# An antibody Fv against an archaeal PUA domain

The binder covered a surface of short helices and loops on an archaeal PUA domain protein, where basic side chains lay among aromatic rings and an exposed methionine.

Target: MRVVVADEAVPFVRDGRSAFAKHVVAVDDAIRPFDEVLIVDRFDNLIGTGKALLSACEITSFMRGVAVDVRSGTGGN

Starting Fv: VH: QVQLVESGGGVVQPGRSLRLSCAASGFTIGLYDMHWVRQTPDRGLEWVAIIQDFTGKTFYADSVKGRFTISRDNYKNTLYLQMNSLRAEDTAVYFCARGPDYDSNYFDMAYWGQGTLVTVSS VL: DIQMTQSPSTLSASVGDRVTITCRASQSISNDLAWYQQKPGKAPKLLIYKASTLQTGVPSRFSGSGSGTEFTLTISGLQPDDFVTYYCLQDTDGLTFGQGTKVEIK

In silico complex, binder last:
């Protein structure tokens, strides 16, 4: 299951930083809290992996919150 | 130095429209959450709207939903508040404020403009 | 919606006094509380965020404490410039200001 972040957030996720809900531009509708997810850019390139902390509905609608607790980013630190 | 300057306030009749501007300098507006907050002597401070940094997602207080629109122009480095269907209770001083940068999961507003007065009266 | 109740609404004190202002949230807001000072005719000034973290450039006589539903701003040794209005703000769910506390000279 995938979480797509805005281009401006891609470098931060690659560096292993958490993805905030406000920076998510698309999510798979089936995502639930504690699901393992792939974090991708708008071209479907993998930029990180981690655990969802919000459901797909919450990610789309919340002003505040960590959408994904990033376990591993794909870029160098 | 970070600076925010509101303009566009004035006296308008109920049911009319007004657009507020907030010119930003010393930072790039699209990298920060930006807010409108209004104030009256009797109701104090009331948060009005946010436009979120990279994505530009917008959220509104229930009292203004459907009537007000927050927007920005990243080329002009300017924040806007379009206020439609104005009511007497919208009379207030309107401030723009900058939220924290990307590394923040909260909405502390450390930088504020001077405010612009909107008066809605017949 | 989260309601924020400040107390007292008005507080009379003298220069040098220690005063406390309380904000109570209608539900738990963890530490998602900020304190603002506002002088007449000026924009609010951020004093404290995350309930207890002092903003850069704010004098150490200001301190914040609390978590969950009850929060205090303490001013130790009031100065002449401190006789102004203070607001709390929660930012857990939406943004809600308290109604304000005016600190007046006795």
């Amino acid at each position: 299951m995938r979480v797509v972040v805005a281009d401006e957030a891609v470098p931060f996720v690659r560096d292993g930083r958490s993805a905030f809900a406000k920076h998510v531009v698309a999510v798979d509708d089936a995502i639930r809290p504690f699901d393992e997810v792939l974090i991708v850019d708008r071209f479907d390139n993998l930029i990180g992996t981690g655990k969802a902390l919000l459901s797909a509905c919450e990610i789309t609608s919340f002003m505040r919150g960590v959408a994904v607790d990033v376990r591993s980013g794909t870029g160098g630190n | 130095q970070v600076q925010l300057v509101e303009s566009g306030g004035g006296v308008v009749q109920p049911g009319r429209s007004l657009r507020l501007s907030c010119a930003a300098s010393g930072f790039t507006i699209g990298l920060y959450d930006m807010h409108w907050v209004r104030q009256t002597p009797d109701r104090g401070l009331e948060w009005v709207a946010i436009i979120q940094d990279f994505t530009g997602k917008t959220f509104y207080a229930d009292s203004v939903k459907g009537r007000f629109t927050i927007s920005r122009d990243n080329y002009k480095n300017t924040l806007y508040l379009q206020m439609n269907s104005l009511r007497a209770e919208d009379t207030a001083v309107y401030f723009c404020a900058r939220g924290p940068d990307y590394d923040s999961n909260y909405f502390d507003m450390a930088y504020w403009g001077q405010g612009t007065l909107v008066t809605v009266s017949s | 919606d989260i309601q924020m109740t400040q107390s007292p609404s008005t507080l009379s004190a003298s220069v040098g006094d220690r005063v406390t202002i309380t904000c109570r949230a209608s539900q738990s807001i963890s530490n998602d509380l900020a304190w603002y000072q506002q002088k007449p005719g000026k924009a609010p000034k951020l004093l404290i965020y995350k309930a207890s973290t002092l903003q850069t450039g704010v004098p150490s006589r200001f301190s914040g404490s609390g978590s969950g539903t009850e929060f205090t701003l303490t001013i130790s040794g009031l100065q002449p410039d401190d006789f102004v209005t203070y607001y709390c703000l929660q930012d857990t769910d939406g943004l809600t200001f308290g109604q304000g506390t005016k600190v007046e000279i006795k």

The prefixes H: and L: mark the binder's heavy and light chains, numbered sequentially along each; unprefixed residues belong to the target. All structures and binding outcomes were computer predictions, not measurements. Each mutant was built on and compared with the template, the best design up to that point.

## The heavy-chain loops around K22 and H23

The first mutant carried H:D53S in CDR-H2, where the aspartate had formed a salt bridge with K22 and lain against H23, hydrogen bonding to it. The edit was predicted to improve binding, and this mutant became the template. Serine kept only the hydrogen bond. With H:D33 already pairing with K22, a small neutral group may have fitted better than another carboxylate.

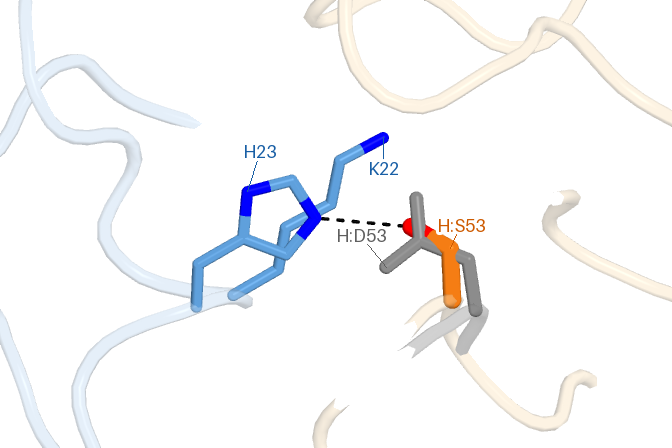
H:D53S beside K22 and H23, with the old side chain in gray, the new one in orange and target residues in blue. Dashes in these pictures mark polar contacts in a single prediction; some don't hold up in repeat predictions, and the text doesn't count them.

H:D103N removed the CDR-H3 charge that had paired with R17. In a word, the prediction was "worse". Asparagine merely grazed F12, R17 and F20, and H:S53 lost its bond to H23. Since the amide is similar in size to the acid, the missing charge was the likely cause.

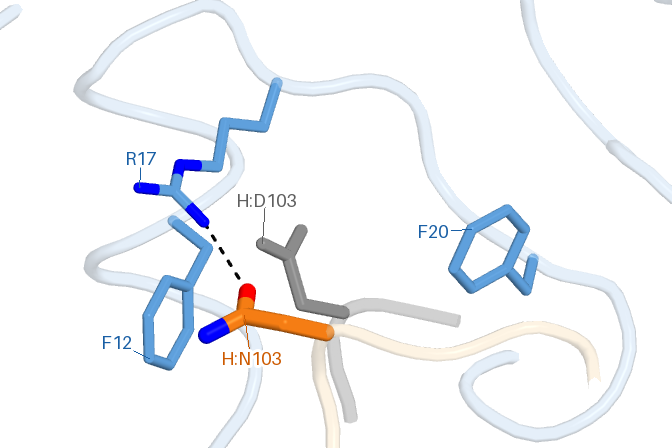
H:D103N with F12, R17 and F20.

H:Q52F replaced a glutamine that had rested against K22 and hydrogen bonded to the M63 backbone. Predicted binding under this edit was severely impaired. The ring touched both residues but could not make that bond. H:T55 gained V25 while H:S53 and H:F54 lost their hold on H23, suggesting that the added bulk displaced the loop.

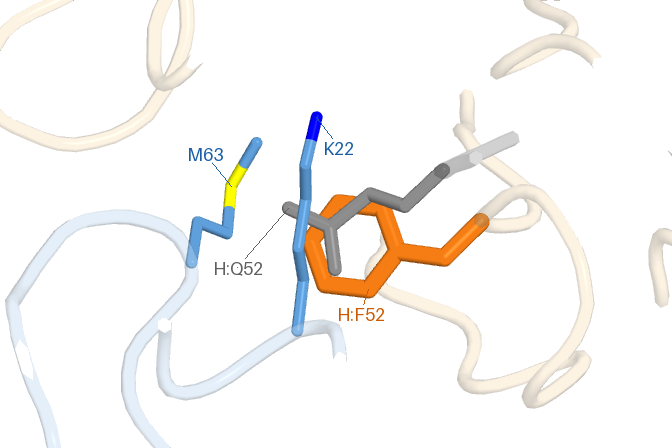
H:Q52F with K22 and M63.

H:F54N and H:N105D were examined together. The phenylalanine had covered E8, A9, F12 and H23; the asparagine had touched F20 and bonded through its backbone to R64. Modelled binding was diminished. H:D105 added a salt bridge with R64 and a bond to the G65 backbone, but H:N54 reached only E8, and the H:S53 bond disappeared. The lost aromatic cover may have outweighed the new polar contacts, though neither edit was tested alone.

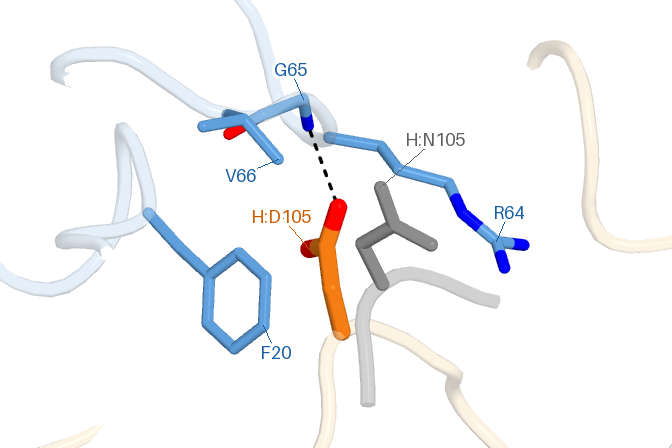
H:N105D with F20, R64, G65 and V66.

H:S53A removed the hydroxyl that had bonded to H23. In this variant, predicted recognition of the target was far poorer. Alanine only brushed K22, while H:F54 lost A9 and H:T55 gained V25. Smallness alone was apparently insufficient: the position also seemed to need a hydrogen-bonding group.

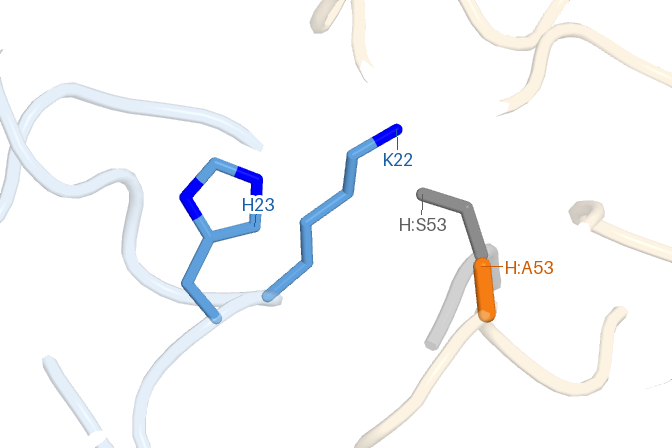
H:S53A with K22 and H23.

## The patches around F12 and M63

H:F59I and H:Y102F altered a ring lying across S61, F62 and M63 and another resting on F12. With this pair, the binder was expected to bind much less tightly. No reliable pose emerged, so contacts could neither explain the loss nor divide it between the edits.

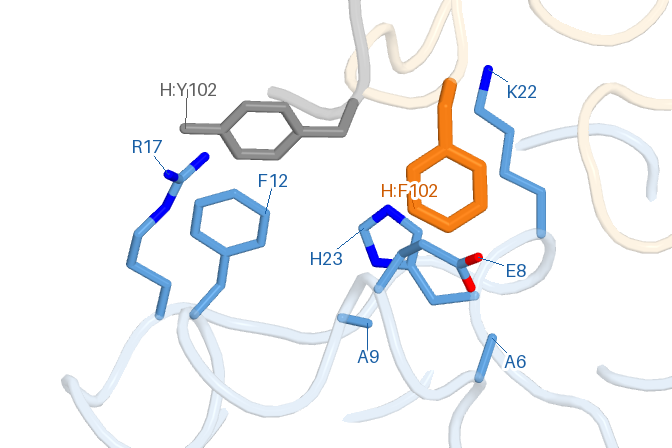
H:Y102F with A6, E8, A9, F12, R17, K22 and H23.

H:F59M changed only the ring over S61, F62 and M63. It was predicted to impair binding severely, and again the binder could not be placed with confidence. Methionine, like isoleucine, is hydrophobic, so this patch may have required the broad, flat face of an aromatic side chain.

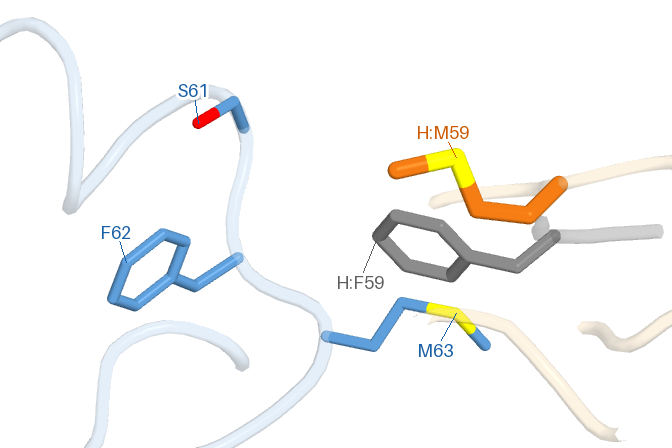
H:F59M with S61, F62 and M63.

The next mutant combined H:Q52T with L:D32E in CDR-L1. The glutamine had contacted K22 and the M63 backbone, and the aspartate had paired with R64. The computed verdict was "better", and both edits entered the template. Threonine stayed against K22 without the backbone bond, while the longer glutamate lay along R64 and kept the salt bridge. L:L95 gained M63, and H:F59 lost S61. Either edit could have been responsible, but the glutamine's bond was evidently dispensable, pointing to bulk as the trouble with H:Q52F.

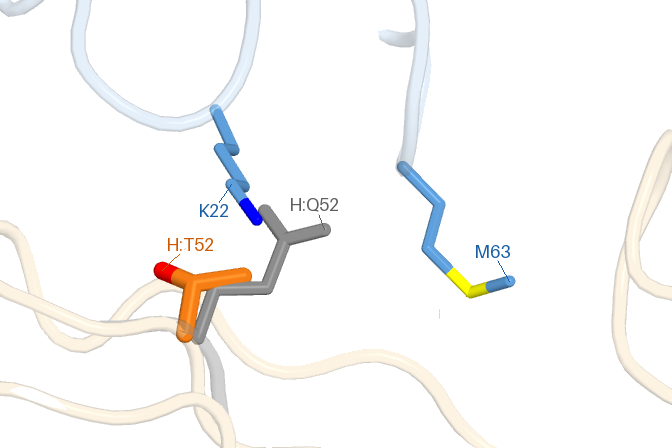
H:Q52T with K22 and M63.

H:F54H and H:N105Q changed the ring now against E8, A9 and H23 and the amide beside F20 and R64. Predicted binding under these edits was greatly impaired. The model gave no dependable pose, leaving it unclear whether the more polar ring, the longer amide or both were at fault.

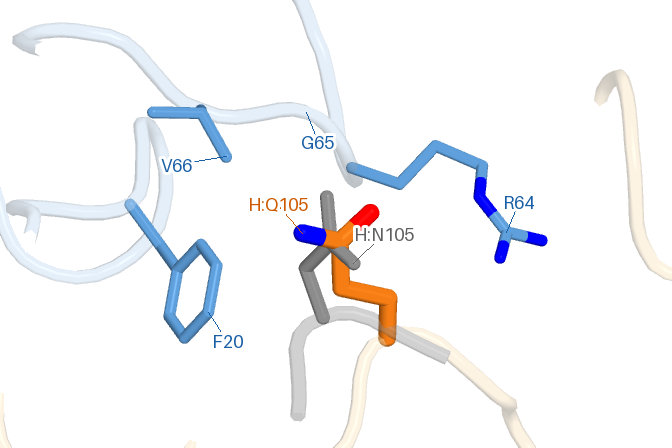
H:N105Q with F20, R64, G65 and V66.

H:F54L was then examined with H:Y102W. The phenylalanine had touched E8, A9 and H23; in this template the tyrosine had spanned F12, R17, F20 and H23 and bonded to the S18 backbone. Computed binding was sharply diminished. Leucine lost A9, and tryptophan retained only F12 and H23, although H:S104 gained a backbone bond to K22. Shape, beyond hydrophobicity, seemed to matter at one or both sites.

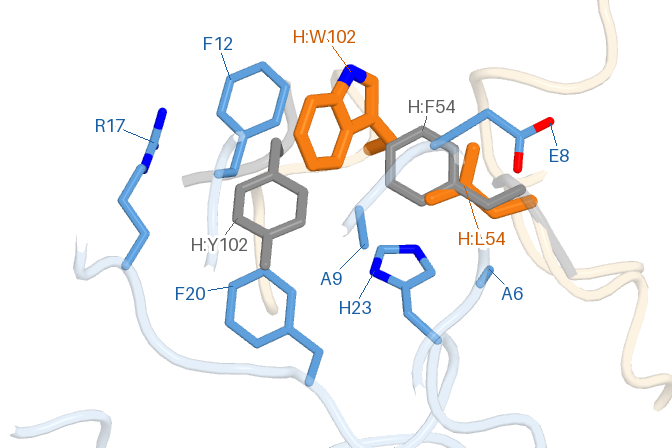
H:Y102W and H:F54L with A6, E8, A9, F12, R17, F20 and H23.

H:S53H and H:Y102T replaced the serine bonded to H23 and that same wide-reaching tyrosine. In this variant, modelled recognition was much poorer. Histidine bonded to H23 and leaned on K22, but threonine offered only a backbone bond to H23. Although H:S104 gained a bond to K22, H:F54 lost A9 and H23, and H:D33 no longer lay against K22. Crowding by histidine and the absence of the tyrosine ring were both plausible causes.

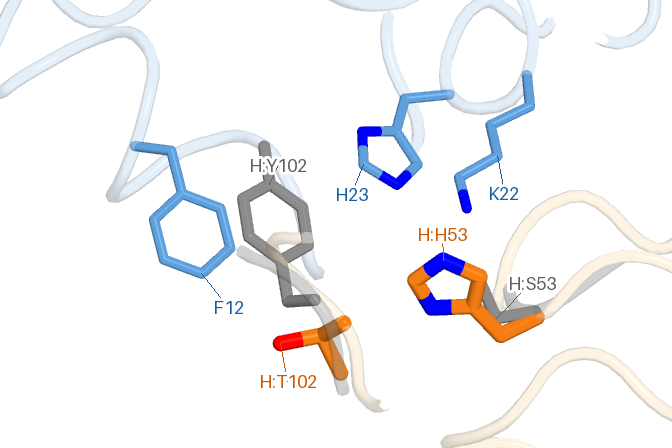
H:Y102T and H:S53H with F12, K22 and H23, the old binder overlaid on the new pose.

## The light chain at R64

L:E32T and L:T92D removed an acid from CDR-L1 and placed one in CDR-L3. The glutamate had paired with R64, which the threonine had scarcely reached. With these edits, the binder was expected to bind more tightly, and the mutant became the template. The roles were exchanged: L:D92 formed the salt bridge and L:T32 made only glancing contact. H:Y102 also lost R17, S18 and F20. The new acid may have met R64 at a better angle, though the contacts alone did not explain the gain.

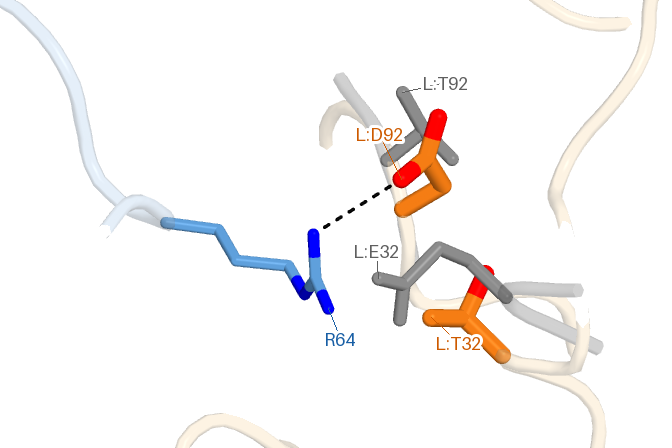
L:E32T and L:T92D around R64.

## The heavy chain along H23 and R17

H:T55S was combined with H:D103N. The threonine had touched H23 and bonded to the K22 backbone, and the aspartate had paired with R17. Together the edits were predicted to weaken binding greatly. Serine preserved both contacts, while asparagine made a neutral hydrogen bond to R17. H:T52 and H:K57 gained bonds to the target backbone, and H:N105 no longer rested against R64. The lost charge likely contributed, but the contacts did not account for so large a drop.

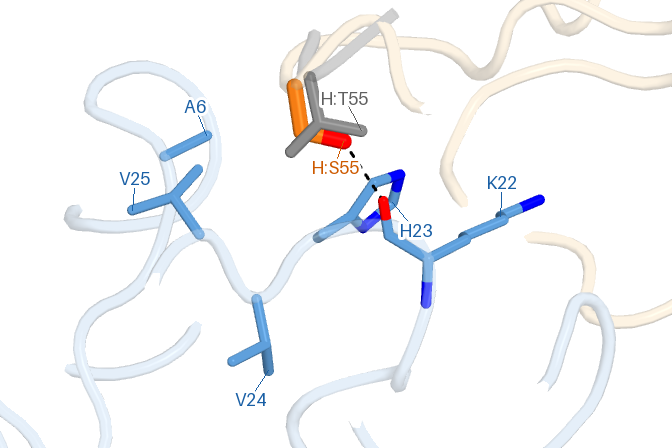
H:T55S with A6, K22, H23, V24 and V25.

H:T55S was also paired with H:Y102I, changing the threonine at K22 and H23 and the tyrosine on F12. The prediction was "far worse". Serine again kept its contacts, isoleucine touched F12 and H23, and H:K57 bonded to the I59 backbone, while H:N105 lost its side-on contact with R64. The missing methyl group or ring may have mattered in ways these contacts did not reveal.

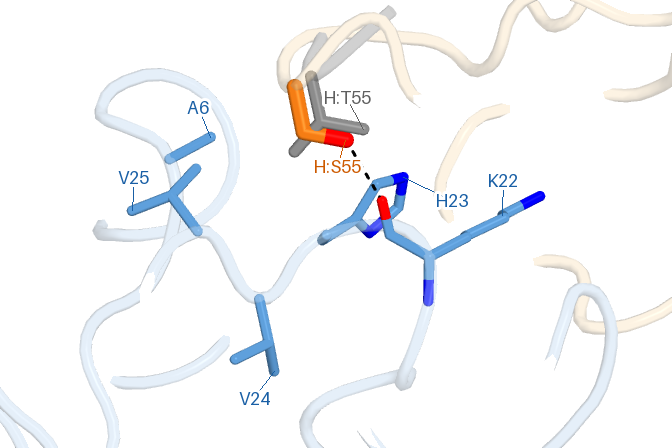
H:T55S with A6, K22, H23, V24 and V25.

H:Y102I and H:D103N together replaced the ring on F12 and the acid at R17. Predicted binding under this pair was heavily impaired. Isoleucine still touched F12 and asparagine hydrogen bonded to R17, but H:F54 lost A9, and H:N105 lost its bond to G65 and some contact with R64. Altering adjacent residues may have unsettled CDR-H3.

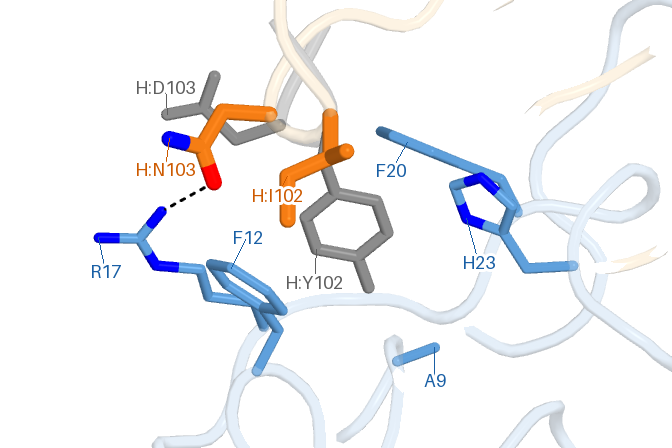
H:Y102I and H:D103N with A9, F12, R17, F20 and H23.

H:G30S, at a CDR-H1 position with no lasting target contact, was examined with H:D103N, which removed the charge facing R17. Modelled binding was diminished. Serine likewise made no lasting contact, asparagine hydrogen bonded to R17, and H:N105 eased away from R64. A neutral bond seemed a poor substitute for the salt bridge.

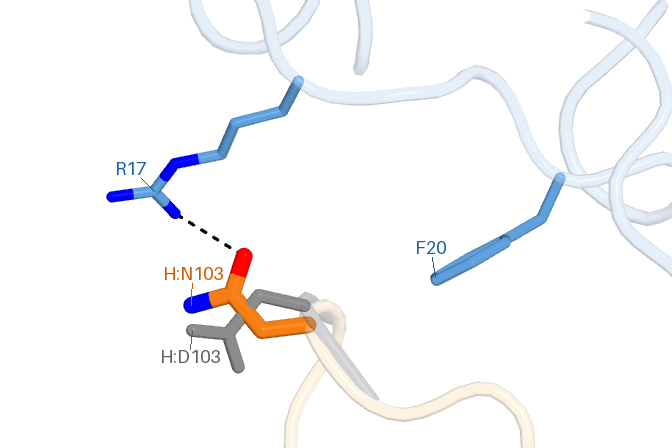
H:D103N with R17 and F20.

H:T58I changed a CDR-H2 residue that had no persistent target contact, again alongside H:D103N at the R17 salt bridge. In this variant, predicted recognition was poorer. Isoleucine found no steady partner, asparagine settled against F12, and H:N105 again eased away from R64. The lost charge was the simplest explanation, as with H:D103N alone.

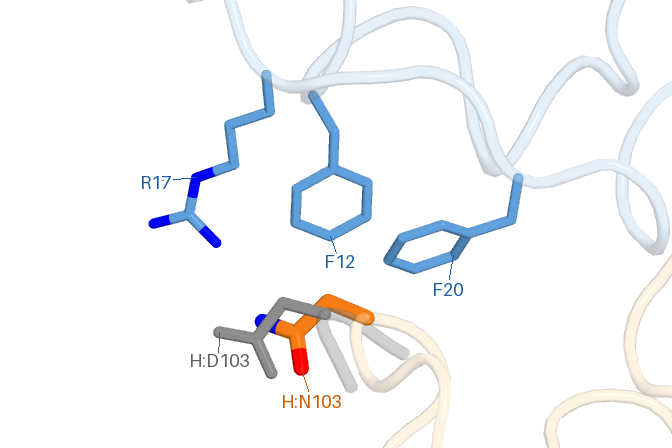
H:D103N with F12, R17 and F20.

## What the target surface favored

The best design carried H:Q52T, H:D53S, L:D32T (by way of glutamate) and L:T92D. It had a confidently modelled interface and was predicted to bind far better than the starting Fv.

Final Fv: VH: QVQLVESGGGVVQPGRSLRLSCAASGFTIGLYDMHWVRQTPDRGLEWVAIITSFTGKTFYADSVKGRFTISRDNYKNTLYLQMNSLRAEDTAVYFCARGPDYDSNYFDMAYWGQGTLVTVSS VL: DIQMTQSPSTLSASVGDRVTITCRASQSISNTLAWYQQKPGKAPKLLIYKASTLQTGVPSRFSGSGSGTEFTLTISGLQPDDFVTYYCLQDDDGLTFGQGTKVEIK

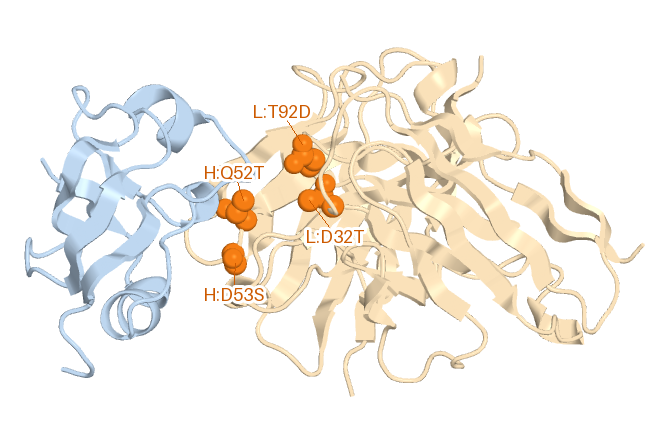
The final complex, with the target in pale blue, the binder in pale orange and side chains that differ from the start as orange spheres.

The predictions favored an acid facing each of the basic residues: H:D103 at R17, L:D92 at R64 and the unvaried H:D33 at K22. Beside K22 and H23 they favored compact hydroxyl-bearing residues, H:T52, H:S53 and H:T55. H:F59 supplied an aromatic face over S61 to M63, with H:I50, H:F107 and L:L95 also enclosing the methionine. Designs retaining H:F54 over E8, A9 and H23, H:Y102 on F12 and H:N105 beside F20 and R64 were preferred, although these positions, like H:T55, were changed only in combination.

The changes to avoid, on these predictions, were neutralizing H:D103, putting a bulky ring at H:52, stripping the hydroxyl from H:S53 and exchanging the interface aromatics, even for chemically similar side chains.